# Mutating a nanobody against a DUF5082 domain-containing protein

The target was a DUF5082 domain-containing protein from Bacillota.

Target sequence: MTLASYYSLLRKKGEELQRVYHCEAKLLNSQAEFQAYQRFVMEPELSSNTWDGKKAEKFQQIRHEDMLESYQDMMEQQFSVVFDQLSAKANDIKEEINLIRQMIAQLEAQQAEQ

Starting nanobody, numbered sequentially along the chain: QVQLVESGGGLVQAGGSLRLSCAASGRSLGGDGMGWFRQAQGKEREFVATIRLSDGRTYYTNSVKGRFTISRDDATNTVYLQMNSLKPEDTAIYYCAAVFILFESSREFLYVVGYWGQGTQVTVSS

The predicted pose of the binder on its target:
């Protein structure tokens, strides 16, 4: 392979890596939006000065928090799986880039000797 | 999960100095360099300087050579940009970035930006 073809392949691999980074950035934004939404849902809308109202408000708040916590854990596990997949793909691309860089360095050394 | 936080921007008179800091935290996809970029009003974001994390090798755009110095502190995972002899033309929003260096030689410097910071304003008055 020529130096020009290795540079072209290197640029293509750089574009692949950029797309992985872009995808991760979008995922981070989605995660942040999800976490902000969870804070909205946990705010109580009821207020009461009666004993029954305070007791009902506390019981409702505890059950609400338990349900949201379970949902939040499930969604964070889904985010973690996708982040791991993106990381693995980025690492594969980086390994390919490093091999291409080594081939370029070898060819440049050979051409300098000629 | 990767966060880059810039600090140290501000207003300075021509000929003055500023030191920008960029603290990196969180999960990393494994960039091999850190860099500074800048964007003046009405212009495209441009490369300023990079430092390769493995060996500390630095690269600068021509307009800042001899005036700006990029450095790092591995213990705190912080990268610095020391800006001396500032000119009004240096006025811009400065961005820290995590980069992956594709190739570097005397003729070509190729990179991919993985993550951007939010930016810090530097204003140099005449």
């Amino acid at each position: 392979m020529t130096l020009a073809s290795y540079y072209s392949l290197l640029r293509k691999k750089g574009e692949e890596l950029q797309r992985v980074y872009h995808c991760e950035a979008k995922l981070l934004n989605s995660q942040a939006e999800f976490q902000a939404y969870q804070r909205f849902v946990m705010e109580p809308e009821l207020s009461s000065n009666t004993w029954d109202g305070k007791k009902a408000e506390k019981f409702q708040q505890i059950r609400h928090e338990d349900m949201l916590e379970s949902y939040q854990d499930m969604m964070e596990q889904q985010f973690s799986v996708v982040f791991d997949q993106l990381s693995a793909k980025a690492n594969d691309i980086k390994e390919e880039i490093n091999l291409i860089r080594q081939m370029i360095a070898q060819l440049e050394a050979q051409q300098a000797e000629q | 999960q990767v966060q880059l936080v810039e600090s140290g921007g501000g207003l300075v008179q021509a000929g003055g100095s500023l030191r920008l800091s960029c603290a990196a935290s969180g999960r990393s996809l494994g960039g091999d360099g850190m860099g500074w970029f800048r964007q003046a009003q009405g212009k495209e974001r441009e490369f300023v300087a990079t430092i390769r994390l493995s060996d500390g090798r630095t690269y600068y755009t021509n307009s800042v050579k001899g005036r700006f110095t990029i450095s790092r502190d591995d213990a705190t995972n912080t990268v610095y940009l020391q800006m001396n002899s500032l000119k009004p033309e240096d006025t811009a929003i400065y961005y820290c970035a995590a980069v992956f260096i594709l190739f570097e030689s005397s003729r070509e410097f190729l990179y991919v930006v993985g993550y951007w910071g939010q930016g810090t304003q530097v204003t140099v008055s005449s």

All structures here were predicted, and every binding outcome was computed from their interfaces rather than measured.

## The hydrophobic stretch of CDR3 and its neighbouring loops

The mutant p.Leu102Met, in the binder's third complementarity-determining region (CDR3), ranked about level with the starting design, which remained the running best. Leu102 had rested against target Leu10, Gly14 and Ile97. Methionine kept those partners and added a backbone hydrogen bond to target Arg101, while binder Val112 gained contact with target Leu17. A glycine in a helix leaves room for a side chain from another molecule, and flexible, nonpolar methionine apparently filled that space about as well as leucine.

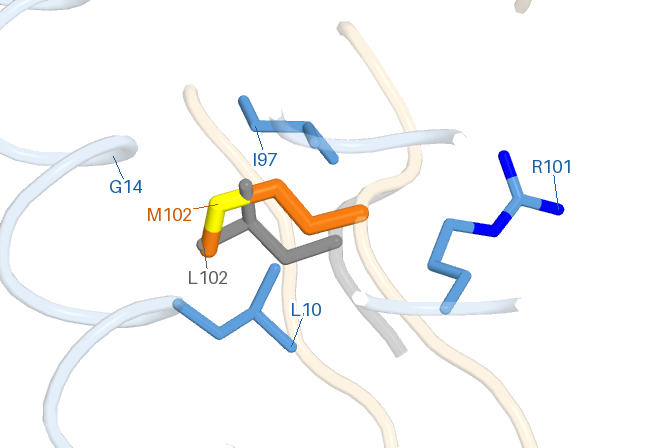
The p.Leu102Met site, with the old side chain in gray, the new one in orange, and target Leu10, Gly14, Ile97 and Arg101 in blue. Throughout, dashed lines are the polar contacts of just the one model drawn; the description keeps to bonds found in a majority of the models.

The CDR3 mutant p.Phe100Leu/p.Leu102Thr/p.Tyr115Asn ranked far lower than the running best. In the starting binder, Phe100 lay against target Leu17, Lys94 and Ile97, next to the patch covered by Leu102, and Tyr115 hydrogen-bonded to target Glu24. The mutant could not be placed reliably on the target, so its contacts were unknown. Each mutation shortened a contacting side chain, which may have left hydrophobic surface uncovered, but their effects could not be separated.

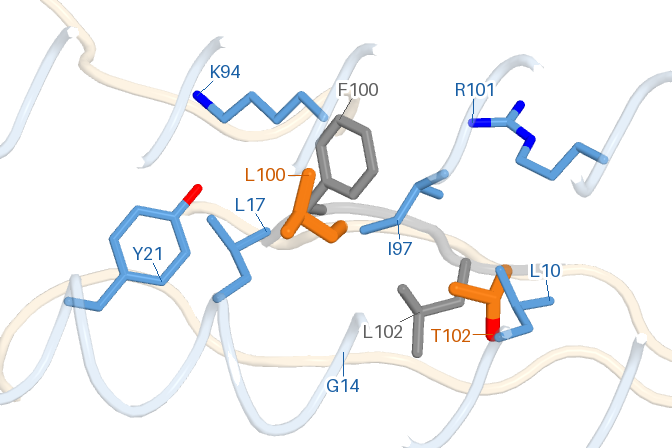
The p.Leu102Thr and p.Phe100Leu mutations laid onto the earlier design's pose, near target Leu10, Gly14, Leu17, Lys94 and Ile97.

Spanning all three loops, p.Leu29Val/p.Arg52Leu/p.Leu110Tyr underperformed in silico. Leu29 in CDR1 had nestled against target Tyr21, Glu24 and Ser87, with its backbone hydrogen-bonded to target Lys94. Arg52 in CDR2 had sat near the like charge of target Arg101, and Leu110 in CDR3 had only grazed target Arg11. No dependable binding arrangement emerged. Any relief from charge repulsion was perhaps outweighed by the shorter reach of valine or the bulk of tyrosine.

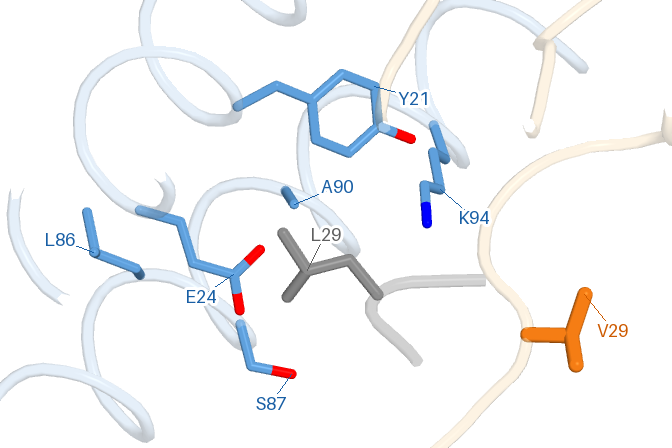
The p.Leu29Val mutation superimposed on the earlier design's pose, among target Tyr21, Glu24, Ser87 and Lys94.

On its own, p.Leu102Pro was expected to reduce affinity. Where leucine had fitted against target Leu10, Gly14 and Ile97, the proline mutant had no well-defined position. Proline reaches less far, restricts the backbone and lacks an amide hydrogen, so either lost packing or a changed loop shape could have been responsible.

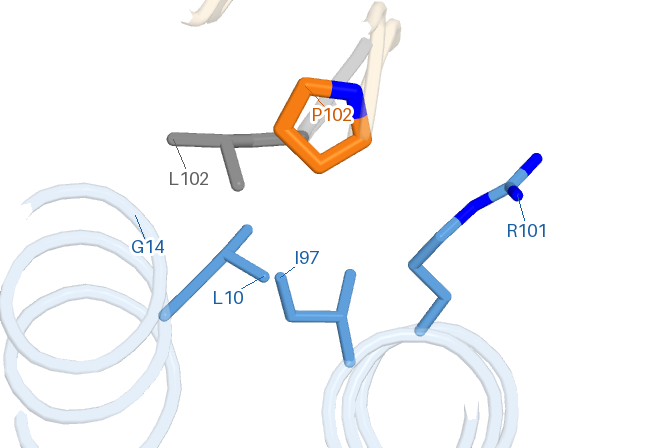
The p.Leu102Pro site with target Leu10, Gly14, Ile97 and Arg101.

The pair p.Val99Leu/p.Leu102Phe ranked lower, leaving the starting design as the running best. Binder Val99 had made no persistent contact with the target, and the mutant's placement was uncertain. A rigid aromatic ring may have fitted poorly into leucine's space over target Gly14, although an effect of Leu99 on the shape of CDR3 was also possible.

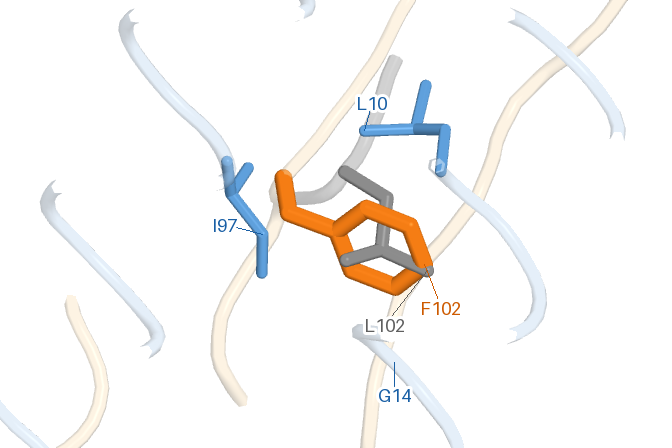
The p.Leu102Phe site with target Leu10, Gly14 and Ile97.

## Around target Tyr21 and Glu24

In CDR1, p.Gly30Glu left predicted affinity essentially unchanged and was not kept. The glycine backbone had hydrogen-bonded to target Lys94. Glutamate instead lay against target Tyr21 and made a backbone hydrogen bond to it, while binder Val112 picked up target Leu17. The new contacts seemed to be worth about as much as the old.

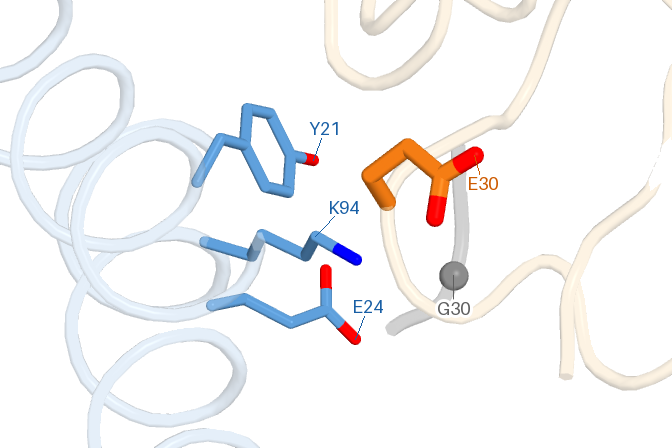
The p.Gly30Glu site with target Tyr21, Glu24 and Lys94.

The mutant p.Gly31Leu/p.Tyr115Phe outperformed the starting design in silico and became the running best. Binder Gly31 had only brushed target Tyr21 and Lys94, whereas leucine supplied a side chain that settled against Tyr21. At binder position 115, removing the hydroxyl replaced the hydrogen bond to target Glu24 with simple packing. A tyrosine ring offers a broad surface to a nonpolar neighbour, so Leu31 was a plausible source of the gain, though this mutant did not isolate it.

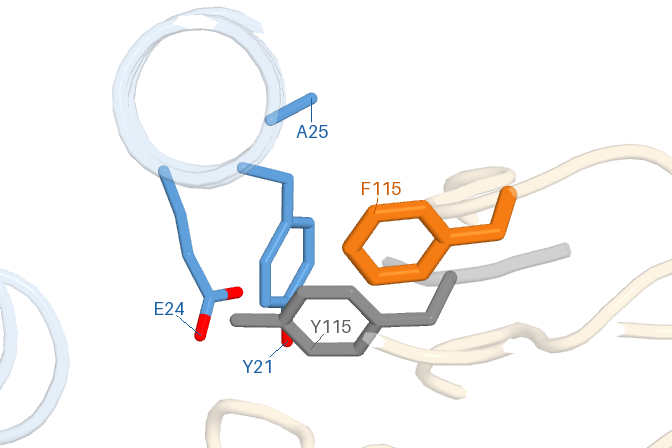
The p.Tyr115Phe site with target Tyr21, Glu24 and Ala25.

## CDR3 along target Tyr7, Leu10 and Arg11

Made on this new background, p.Ile101Arg/p.Glu108Tyr was expected to reduce affinity sharply. The backbone of binder Ile101 had hydrogen-bonded to target Arg101, and binder Glu108 had touched target Tyr7 while forming a salt bridge with target Arg11. The prediction gave no trustworthy complex. Adding a positive charge and removing a negative one near target arginines could have been unfavorable, as could losing the nonpolar isoleucine from the loop.

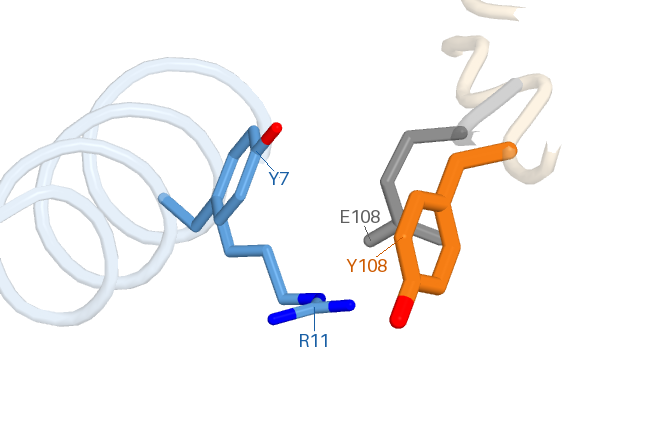
The p.Glu108Tyr site with target Tyr7 and Arg11.

The combination p.Leu102Tyr/p.Glu108Val ranked far below the running best. It replaced the leucine that covered target Leu10, Gly14 and Ile97 with a larger ring bearing a polar tip, and removed the charge that paired with target Arg11. The new contacts could not be established. Crowding at binder position 102 was a reasonable suspicion, but valine might also have contributed.

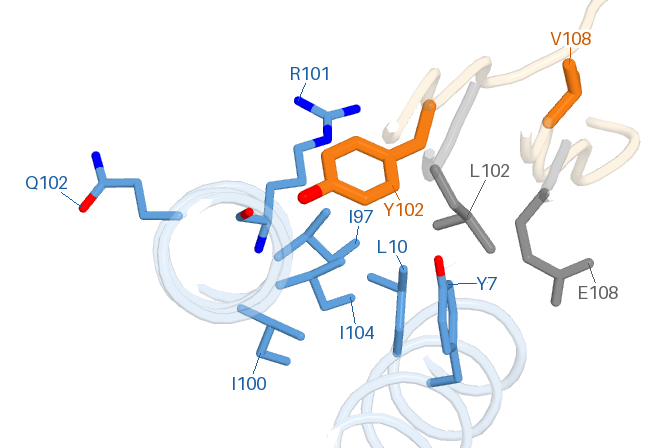
The p.Leu102Tyr/p.Glu108Val mutant laid onto the earlier design's pose, near target Tyr7, Leu10, Ile97, Arg101 and Ile104.

Tested alone, p.Leu110Tyr underperformed in silico. In the running best, binder Leu110 leaned on target Leu10 and Arg11. Tyrosine stayed against Arg11 and hydrogen-bonded to it, but the Leu10 contact disappeared, as did the salt bridge from binder Glu108 to Arg11. The added hydrogen bond apparently did not repay what it displaced.

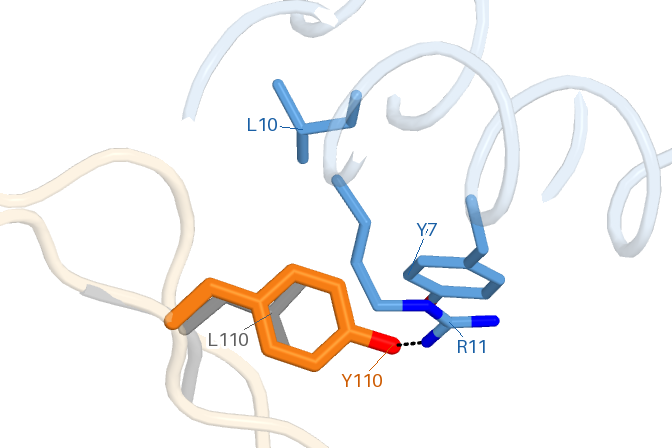
The p.Leu110Tyr site with target Tyr7, Leu10 and Arg11.

With p.Leu102Phe/p.Phe103Leu/p.Gly114Tyr, the binder ranked much lower. Its Phe103 had contacted target Tyr7, Leu10, Arg101 and Ile104, extending the patch covered by Leu102, while its Gly114 had scarcely reached target Tyr21. No convincing docked structure resulted. Exchanging leucine and phenylalanine preserved their combined hydrophobicity, so the loss may have reflected shape, either there or where tyrosine replaced the small, flexible glycine.

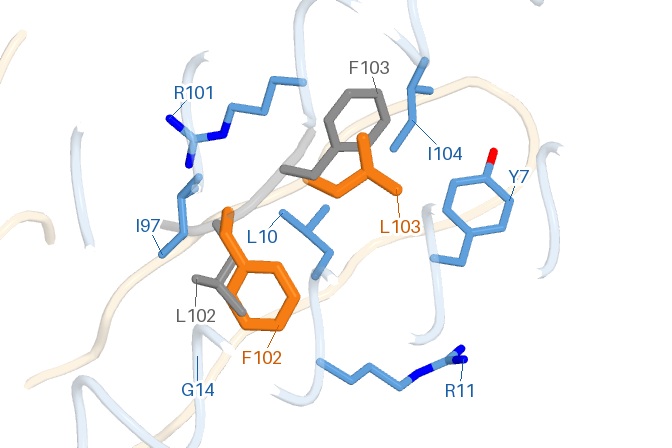
The p.Leu102Phe and p.Phe103Leu sites with target Tyr7, Leu10, Gly14, Ile97, Arg101 and Ile104.

The mutation p.Ser105Arg was expected to reduce affinity and was set aside. Serine had made only glancing contact with target Tyr7. Arginine formed a salt bridge with the target's Glu108, but the binder's own Glu108 lost its packing against target Tyr7, and binder Leu29 lost contact with target Ser87. Reaching the new partner may have shifted the binder enough to loosen it elsewhere.

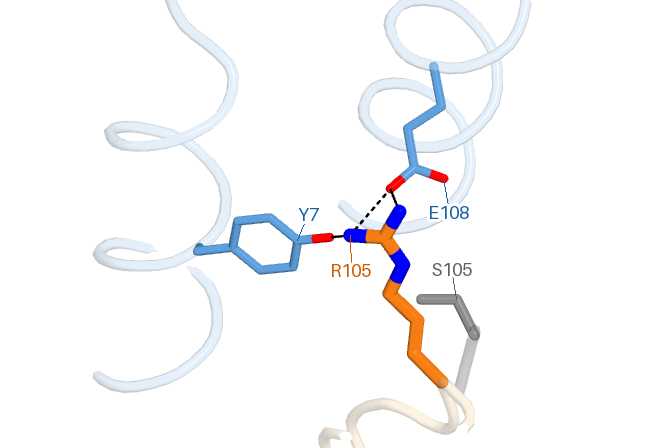
The p.Ser105Arg site with the target's Tyr7 and Glu108.

The adjacent mutations p.Ser106Pro/p.Arg107Ser/p.Glu108Ile ranked higher, and all three were carried into the running best. Binder position 106 had no lasting target contact before or after. Arg107 had skimmed the target's Leu3 and Glu108, whereas serine made no consistent contact. Ile108 kept the packing against target Tyr7 but gave up the salt bridge to target Arg11, which was therefore dispensable in this setting. The contacts did not explain the gain. Proline may have steadied the loop, or isoleucine may have suited the tyrosine ring better.

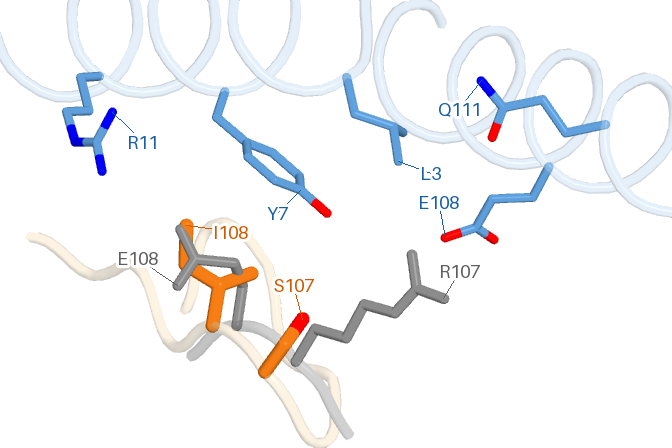
The p.Glu108Ile and p.Arg107Ser sites with the target's Leu3, Tyr7, Arg11, Glu108 and Gln111.

In that remodelled loop, p.Leu110Gln underperformed in silico by a wide margin. Binder Leu110 had by then been lying against target Tyr7, Leu10 and Arg11. Glutamine hardly reached Leu10 and Arg11, and binder Arg52 came close to the like charge of target Arg101. Together with the tyrosine result, this suggested that position 110 needed both the nonpolar character and the compact shape of leucine.

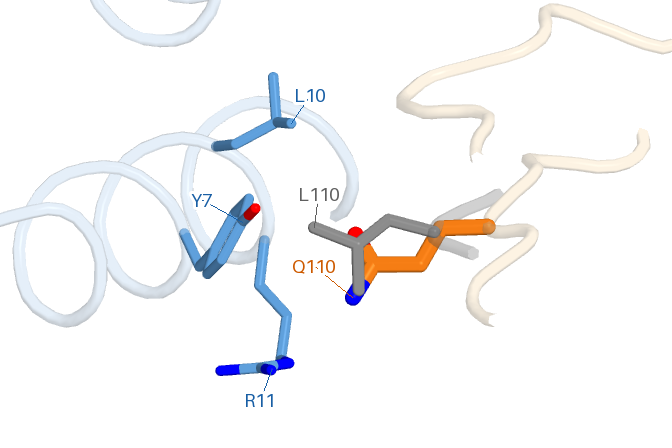
The p.Leu110Gln site with target Tyr7, Leu10 and Arg11.

## The target helix from Leu17 to Ala25

The reversion p.Phe115Tyr was expected to enhance affinity and became the running best. Binder Phe115 had been resting on target Ala25. Tyrosine retained that contact and restored the hydrogen bond to target Glu24, whose carboxylate is a good acceptor for a phenolic hydroxyl. Because only the hydroxyl was added, this bond was the likely cause. The result also pointed to Leu31 as the source of the earlier paired gain, although the background had since changed.

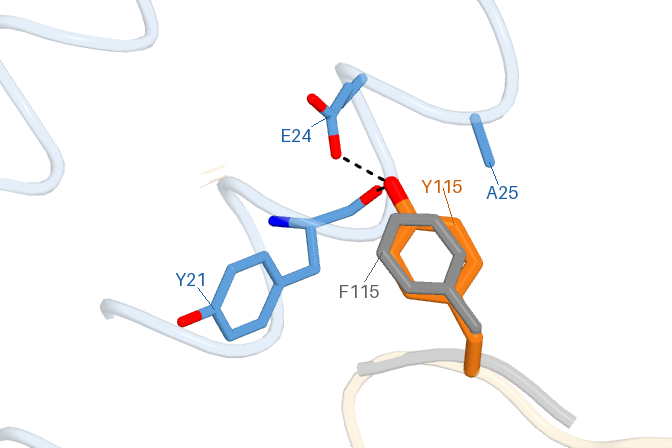
The p.Phe115Tyr site with target Tyr21, Glu24 and Ala25.

The mutant p.Gly30Asp/p.Phe100Tyr ranked on a par with the running best and was not adopted. Aspartate preserved glycine's backbone hydrogen bond to target Lys94. Tyrosine kept phenylalanine's contacts with target Leu17 and Lys94 and also reached target Tyr21. The existing interactions survived, and the extra contact brought no evident benefit in this pair.

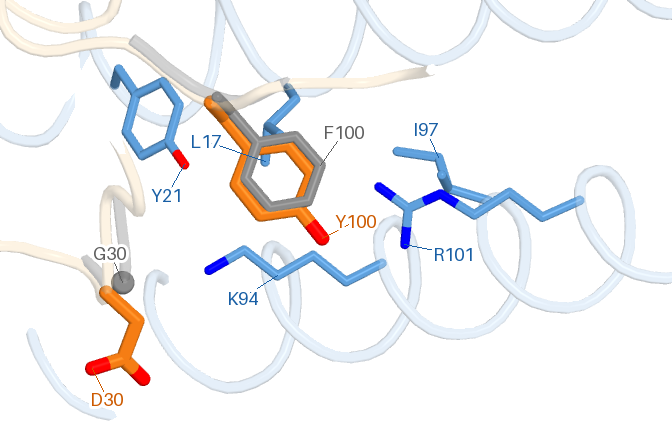
The p.Phe100Tyr and p.Gly30Asp sites with target Leu17, Tyr21, Lys94, Ile97 and Arg101.

## The whole interface

The best design overall carried p.Gly31Leu/p.Ser106Pro/p.Arg107Ser/p.Glu108Ile, with position 115 back at its original tyrosine. It ranked far higher than the starting nanobody, and its interface was predicted with confidence.

Final sequence: QVQLVESGGGLVQAGGSLRLSCAASGRSLGLDGMGWFRQAQGKEREFVATIRLSDGRTYYTNSVKGRFTISRDDATNTVYLQMNSLKPEDTAIYYCAAVFILFESPSIFLYVVGYWGQGTQVTVSS

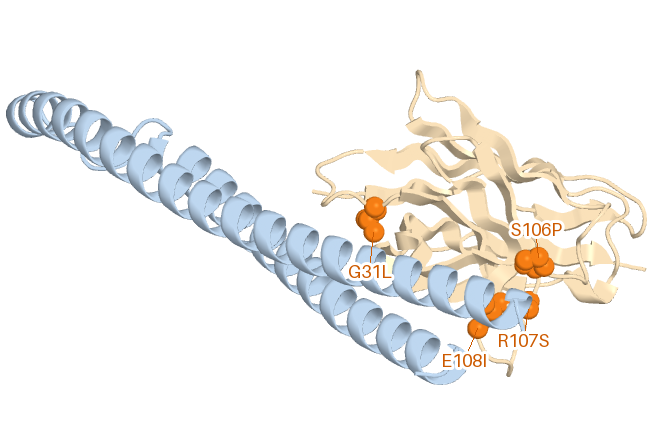
The whole final complex, with the target in pale blue, the binder in pale orange and the side chains that differ from the start as orange spheres.

The predictions favored a binder that laid nonpolar CDR3 side chains along the target's helices. Phe100 covered target Leu17 and Lys94, Leu102 sat over target Gly14 and Ile97, and Phe103 met target Tyr7, Leu10 and Ile104. Position 102 suited leucine or methionine, position 110 preferred leucine against target Tyr7 and Leu10, and position 100 tolerated tyrosine in the pair tested. Ile108 beside target Tyr7 was favored in company with Pro106 and Ser107.

Around target Tyr21, the favored design used leucines at CDR1 positions 29 and 31, with Tyr115 offering its hydroxyl to target Glu24. Backbone hydrogen bonds tied binder positions 29 and 30 to target Lys94, 101 and 102 to target Arg101, and 113 to target Gln18.

The predictions disfavored proline at binder position 102, arginine at 105, and tyrosine or glutamine at 110. Aromatic residues at 102 also looked worth avoiding, though they appeared only alongside other mutations. New hydrogen bonds and salt bridges brought no predicted gain when they came at the expense of existing packing.